Scientist: The binder covers a largely helical surface of a bacterial HTH tetR-type domain-containing protein, where methionines and aromatic rings lie beside polar residues and a proline-rich loop.

The target sequence is: MSEPRLLPLLDAPHPERRDAARNREALLLAAQRLVDHCGVDGVTMDAVAHEAGVGKGTVFRRFVSREGLMAALLNFSETEWQAAVMSGPPPLGPGAEPWDRLMAFGRSRLETTIKHADLIRHAGRAGSRSFAAYSFVAMHVRYLLGELHVTGDLPLLATALMAPLEAPILDQQVRIEGLDVDRVYAGWVDLARRVVRSP

The starting minibinder, 87 residues long, is: DIEELVKKFLDHKKDVIKKSIKKAKKLIKEWKKATKEGNEERLKELKKEMKEFIVQVKEQVKQLKFFGEPIFELIVFEIKKKFFKDD

Computed backbone of the complex, before any changes:
Amino acid sequence: MSEPRLLPLLDAPHPERRDAARNREALLLAAQRLVDHCGVDGVTMDAVAHEAGVGKGTVFRRFVSREGLMAALLNFSETEWQAAVMSGPPPLGPGAEPWDRLMAFGRSRLETTIKHADLIRHAGRAGSRSFAAYSFVAMHVRYLLGELHVTGDLPLLATALMAPLEAPILDQQVRIEGLDVDRVYAGWVDLARRVVRSP
Amino acid sequence: DIEELVKKFLDHKKDVIKKSIKKAKKLIKEWKKATKEGNEERLKELKKEMKEFIVQVKEQVKQLKFFGEPIFELIVFEIKKKFFKDD
Repeated sequence: MSEPRLLPLLDAPHPERRDAARNREALLLAAQRLVDHCGVDGVTMDAVAHEAGVGKGTVFRRFVSREGLMAALLNFSETEWQAAVMSGPPPLGPGAEPWDRLMAFGRSRLETTIKHADLIRHAGRAGSRSFAAYSFVAMHVRYLLGELHVTGDLPLLATALMAPLEAPILDQQVRIEGLDVDRVYAGWVDLARRVVRSP
Repeated sequence: DIEELVKKFLDHKKDVIKKSIKKAKKLIKEWKKATKEGNEERLKELKKEMKEFIVQVKEQVKQLKFFGEPIFELIVFEIKKKFFKDD
């Protein structure tokens, strides 16, 4: 009889739910500051609690483990990036030519992934991109390929353009092999150009 | 998990609408102010900004429609699986 009506949300303490969401965001912003200032190694449950001005138990209840905290921070960053894609300034956001948007996508994805490489490694399996997040990015690339009048299997071509920008590949190329970031990007641009030009 | 994908799509749709309305209100307010002041240079700038905004909104709507189609197909697929199990 407890149906999925809005009554639980309306009867549930709105201030408590909004306070919980704001508390979680505040903790993630504190964690982000710690990453920026101290690097990923400086981000511990205790350090986040201290930075946010809350008890250690609060951080533990929200994220359960350091790996959970890292995964949540990655998801927070991914959500902000996707908002930039949907409603941010061109060329990453709408209002630019599809080719310019695709080029901005490639640069932004590459740079974001490199900046968060340590965070991605520390998040382990919990840091894997969810089906929903992956599907969103894939739909975006597929949309741009359609706007560029690319023929063929657009979903699989979109996947082919996303794959070189995944964290394990970029970590291998940039951190381990020491390849220049601009060279890696230029290679991706070359791939994208071939996909778009190929009938 | 299709529920998470639907929620993510709806959240982005809401954000796009909210930001577009806020931007439109801001442009209208600035147009009214520049008109009262007789600021011809600002009016010229605002006309350009309004044209760019319209282009941006049209693309946002087009992209949102494009996203909705695959999501709808996934929902239909899951419904068909529930009603037409081969067991």

How do they meet?

Colleague: Through the binder's first and second helices. All the structures and binding effects we discuss are computed, and none is measured. Each round mutates the parent sequence, meaning the best binder so far, and is judged against it.

Scientist: What happens with D1N and F67L together?

Colleague: The binder's D1, in a loop, grazes target F131, while F67 on helix 2 nestles against target M86, F136, M139 and H140. The pair is predicted to be harmful. No reliable bound arrangement emerges, and this round cannot separate the mutations' effects.

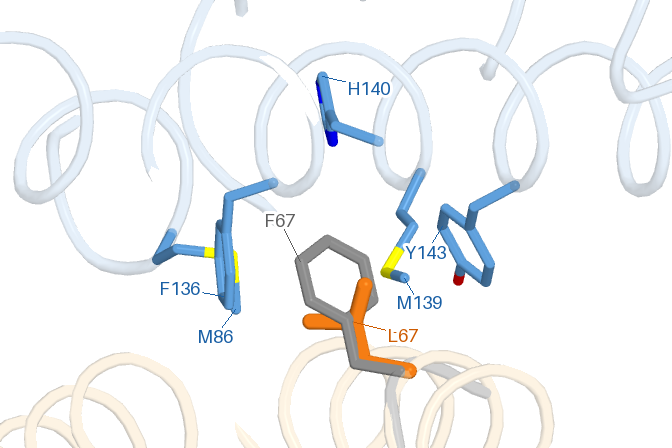
F67L near target M86, F136, M139 and H140, with the old side chain gray, the new one orange and target residues blue. Dashes in these pictures mark polar contacts in a single prediction; the text counts only contacts that most of the models share.

Scientist: And H12E, on helix 1?

Colleague: H12 hydrogen-bonds to target Q82 and rests against M86 and F136. Computed binding goes down, leaving no dependable model of the complex. A negative charge probably suits those nonpolar neighbors less than a ring does.

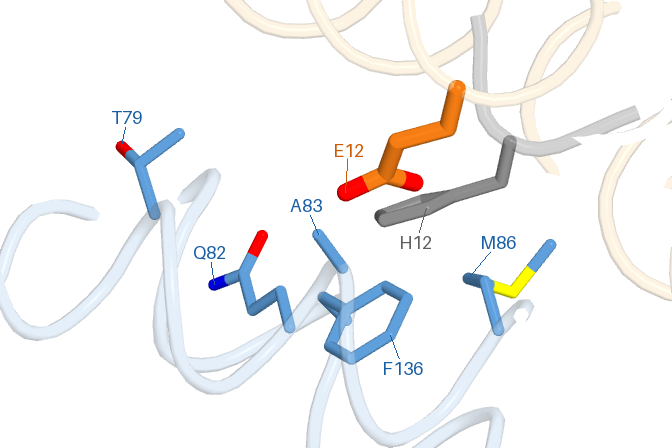
H12E beside target Q82, M86 and F136.

Scientist: What about F67R?

Colleague: This replaces the ring lying among target M86, F136, M139 and H140, and the calculation disfavors it. The binder's placement becomes uncertain, but burying arginine's charge in that mostly greasy patch is likely costly.

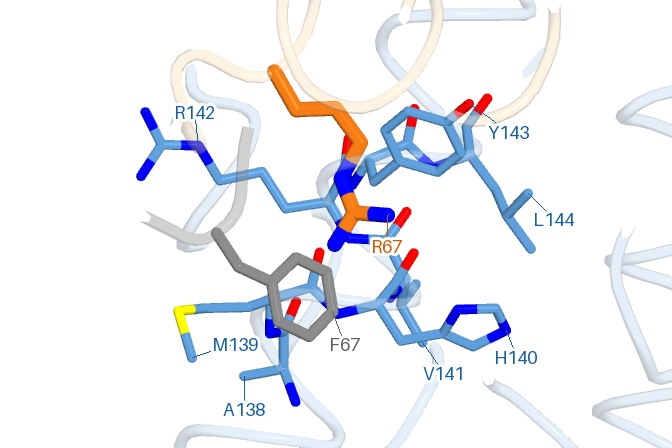
F67R laid onto the earlier design's pose, near target M139, H140 and Y143.

Scientist: How does L5K fare?

Colleague: L5, on helix 1, touches target F131, A132 and S135. Predicted affinity decreases with lysine. There is no trustworthy pose to inspect, though the charge plausibly spoils a small hydrophobic contact.

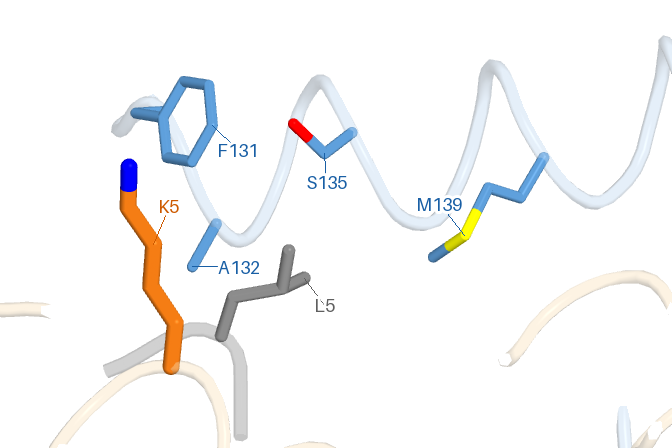
L5K superimposed on the earlier design's pose, beside target F131, A132 and S135.

Scientist: What does H12W do?

Colleague: It replaces the histidine that meets target Q82, M86 and F136. Computed binding goes up sharply, and this becomes the parent sequence. W12 lies against M86 and F136 and hydrogen-bonds to target S87. Binder K8 gains a hydrogen bond to Q82, while binder D15 and K19 lose theirs to S87 and V16 leaves M86. The broad indole probably covers the nonpolar surface better while still offering a hydrogen-bond donor.

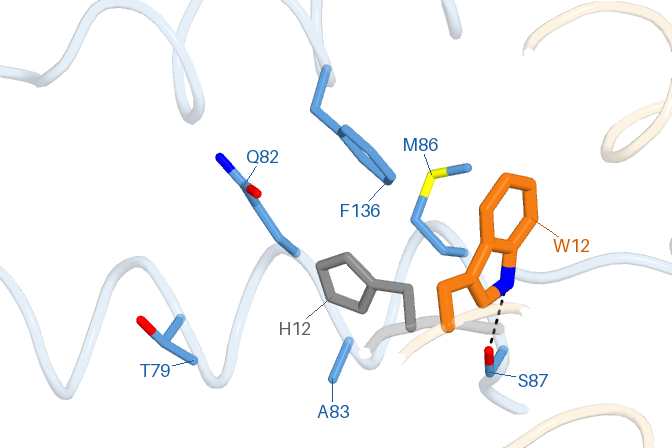
H12W among target Q82, M86, S87 and F136.

Scientist: And Q56K, on helix 2?

Colleague: Q56 leans on P94 in the target's loop and hydrogen-bonds to its backbone. The mutation is predicted to be harmless but no real gain, so the parent sequence stays. K56 still touches P94 and bonds to the backbone of target S87, while binder W12 loses its S87 bond, perhaps an even trade.

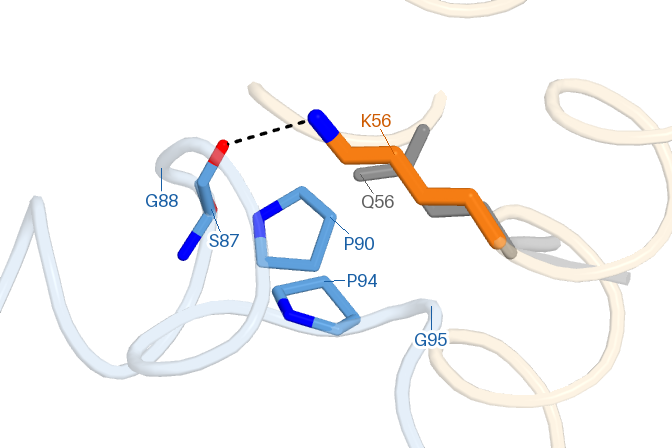
Q56K beside target S87, G88 and P94.

Scientist: Suppose Q63T comes with F67Y?

Colleague: Q63, on helix 2, hydrogen-bonds to target R101 and H140 and touches Y143; F67 occupies the neighboring patch around M139. Predicted affinity decreases greatly. T63 contacts only target M86, apparently too short to reach glutamine's partners. Y67 keeps the ring's contacts and bonds to the H140 backbone. Binder K8 gains a bond to target T79, and W12 loses its bond to S87. Either mutation could contribute to the drop.

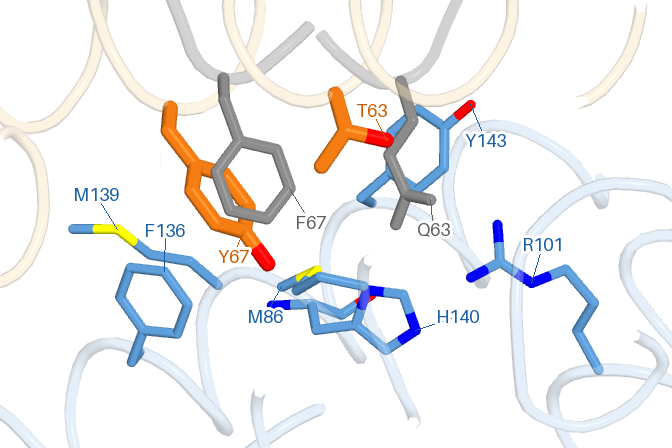
Q63T and F67Y with target M86, R101, H140 and Y143.

Scientist: What about W12N with Q56V?

Colleague: W12 meets target M86, F136 and S87, and Q56 holds target P94. The combination is strongly disfavored by the calculation, which finds no convincing complex. Losing the large ring is a plausible cause, although valine also lacks glutamine's hydrogen-bonding side chain.

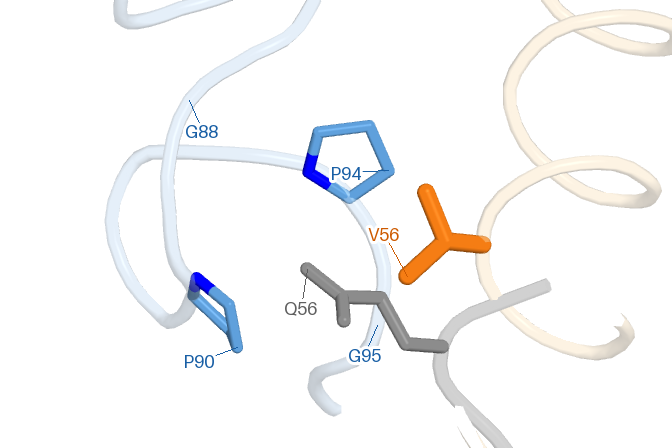
Q56V near target G88, P90, P94 and G95.

Scientist: How does E59D turn out?

Colleague: E59, on helix 2, touches target P94, hydrogen-bonds to the G95 backbone and forms a salt bridge with R101. Shortening it is predicted to be helpful, so D59 joins W12 in the parent sequence. Aspartate keeps those interactions and adds side-chain and backbone hydrogen bonds with target Y143, which binder K62 now touches too. The shorter acid may let the helix settle closer to that tyrosine.

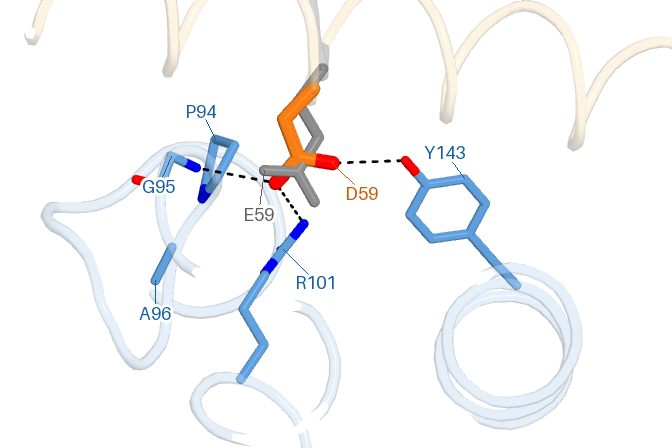
E59D with target P94, G95, R101 and Y143.

Scientist: And V16I, on helix 1?

Colleague: In this parent sequence, V16 only brushes target S87. Computed binding is essentially unchanged, and valine stays. Isoleucine makes the same glancing contact, so its extra carbon probably has little to grip. Elsewhere, binder D1 meets target F131, while binder Q60 loses hydrogen bonds to target M86 and S87.

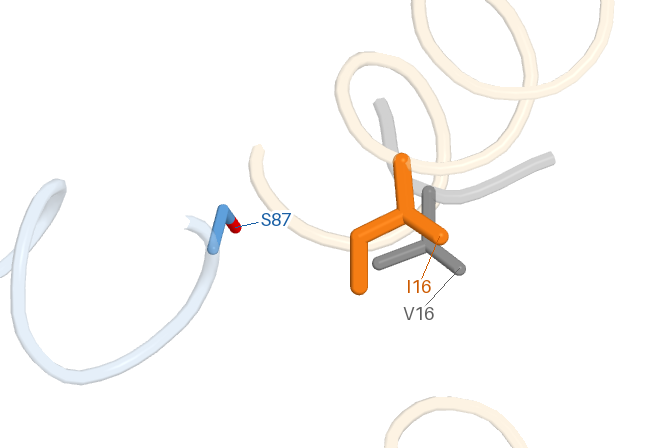
V16I next to target S87.

Scientist: What comes of F66L?

Colleague: F66, on helix 2, lies against target R142 and Y143. Predicted affinity decreases. Leucine reaches only Y143, and that tyrosine loses its backbone hydrogen bond with binder D59 and its contact with K62. The wider ring seems to support this whole cluster.

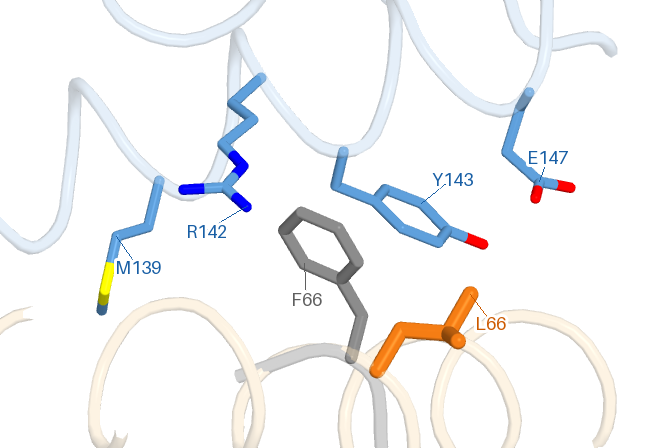
F66L beside target R142 and Y143.

Scientist: What does F67Y do alone?

Colleague: It adds a hydroxyl to the ring surrounded by target M86, F136, M139 and H140. Computed binding goes down steeply. Y67 retains those neighbors, touches target Y143 and hydrogen-bonds to H140. Binder Q63 exchanges its H140 bond for one to the M86 backbone, and Q60 releases target S87. The hydroxyl may cost more to bury than its new bond repays.

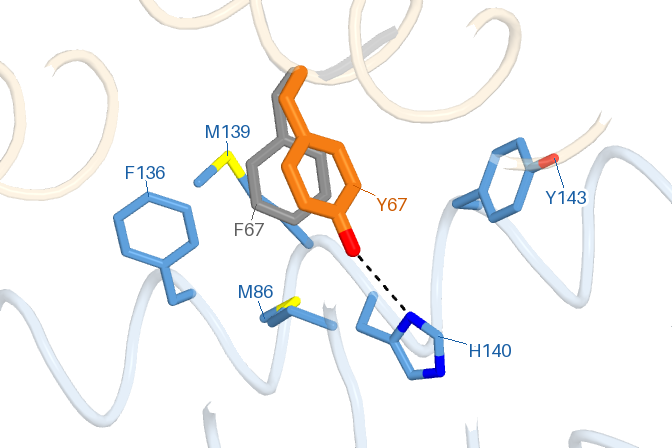
F67Y among target M86, F136, M139, H140 and Y143.

Scientist: And if Q63M accompanies F67Y?

Colleague: The parent sequence has Q63 bonded to target R101 and H140, with F67 in its usual patch. This pair is predicted to be harmful. M63 contacts target M86, P94 and Y143, Y67 bonds to H140's side chain and backbone, and binder D59 and Q60 lose some hydrogen bonding. The drop is milder than with F67Y alone, possibly because methionine does not compete for H140.

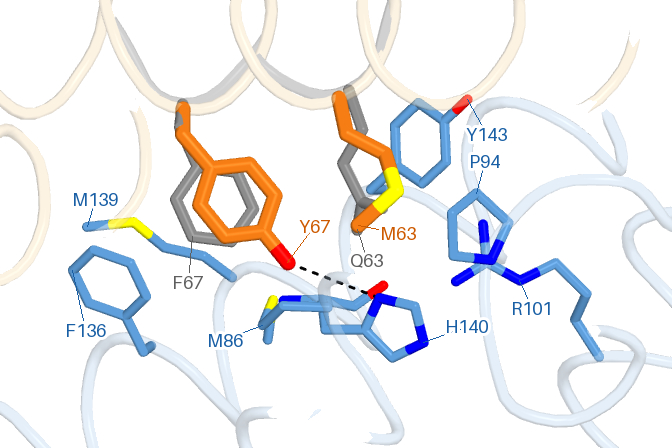
Q63M and F67Y with target M86, P94, H140 and Y143.

Scientist: How about F9W, on helix 1?

Colleague: F9 rests on target F136. The calculation disfavors tryptophan here. W9 makes no lasting contact with the target, suggesting that the bigger ring cannot fit where phenylalanine sits.

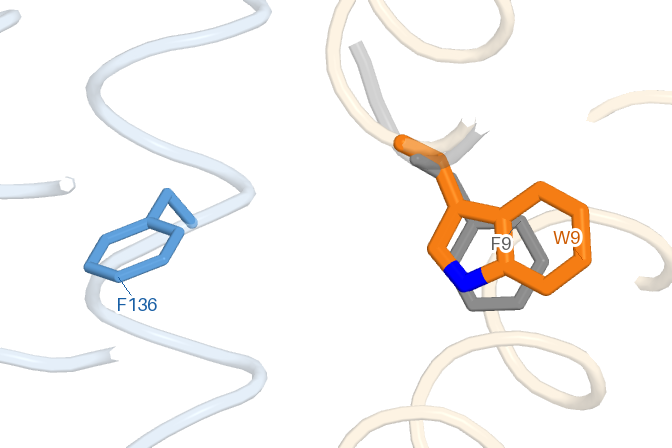
F9W next to target F136.

Scientist: What does F67L do by itself?

Colleague: The ring it replaces spans target M86, F136, M139 and H140. The mutation is predicted to be very harmful. Leucine keeps only F136 and M139, and binder Q60 loses its bonds to target M86 and S87, though K8 picks up target A133. Being hydrophobic is apparently insufficient without the ring's size and flat shape.

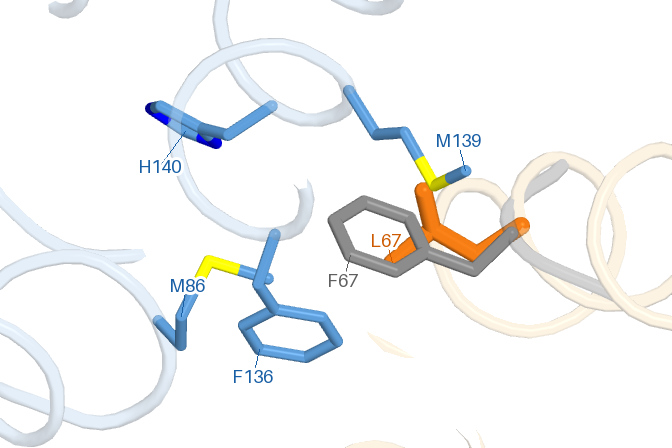
F67L among target M86, F136, M139 and H140.

Scientist: And Q56K combined with F67Y?

Colleague: Here Q56 touches target P94 and bonds to the G88 backbone, while F67 has the same neighbors as before. Computed binding goes down. K56 bonds to the backbones of target S87 and G88, and Y67 keeps the ring's contacts without hydrogen-bonding to the target. Binder W12 loses its S87 bond, and D59 its backbone bond with target Y143. A poorly accommodated hydroxyl again seems likely.

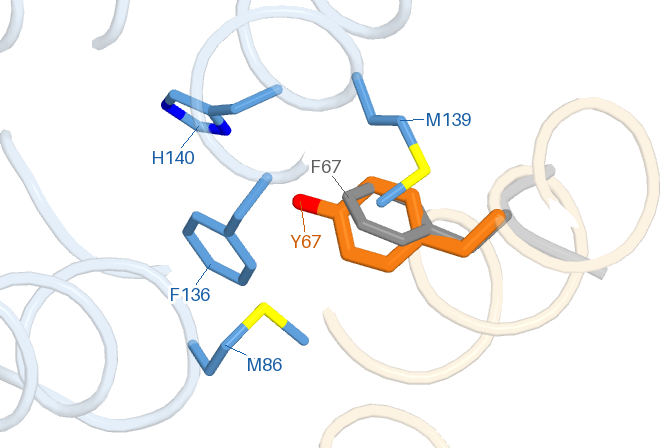
F67Y against target M86, F136, M139 and H140.

Scientist: What happens with E4D and P70A?

Colleague: E4, on helix 1, touches target A132, and P70, on helix 2, touches target M139. Predicted affinity increases, and both mutations are kept. D4 scarcely reaches A132, while A70 stays on M139. Binder W12 shifts from target M86 toward M139 and Q82, hydrogen-bonding to the latter, as binder K8 leaves Q82 and F136. Replacing proline may relax the helix, but neither mutation can be credited alone.

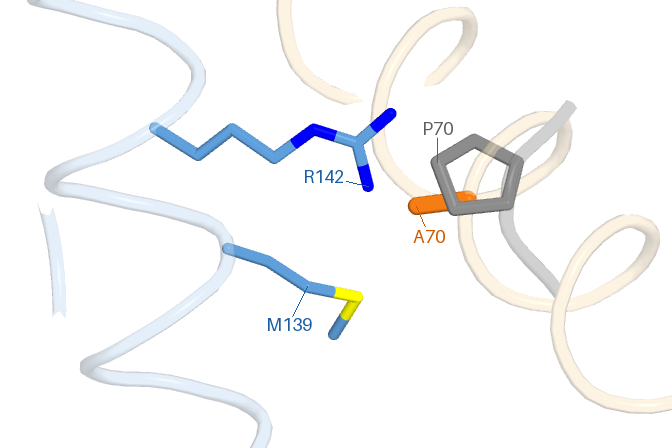
P70A beside target M139 and R142.

Scientist: Which design comes out best overall?

Colleague: The one carrying E4D, H12W, E59D and P70A. Its predicted binding is far better than the starting design's, and its interface is modelled with confidence.

Its sequence is: DIEDLVKKFLDWKKDVIKKSIKKAKKLIKEWKKATKEGNEERLKELKKEMKEFIVQVKDQVKQLKFFGEAIFELIVFEIKKKFFKDD

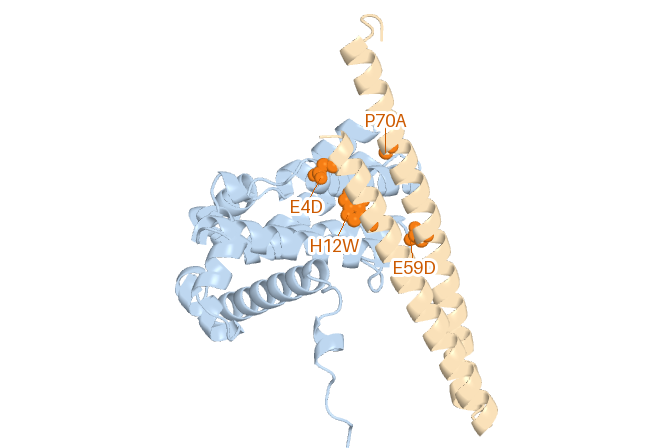
The final complex, with the target pale blue, the binder pale orange and side chains that differ from the start as orange spheres.

Scientist: So what does this target want from a binder?

Colleague: The predictions favor aromatic rings over the target's M86, F136 and M139: tryptophan at binder position 12 and phenylalanine at 67. They also favor keeping binder L5 against target F131, F66 against target R142 and Y143, and phenylalanine at position 9.

Around that core, they favor a short acid at binder position 59 for target R101, G95 and Y143, and the best design retains Q63 to reach target R101 and H140. Binder D4 and A70 are favored as a pair, while positions 16 and 56 tolerate isoleucine and lysine, respectively.

The calculations argue against lysine at binder position 5, glutamate at 12, tryptophan at 9, leucine at 66, and leucine, arginine or tyrosine at 67. That tyrosine is a useful warning: a side chain can gain a hydrogen bond and still lower predicted affinity.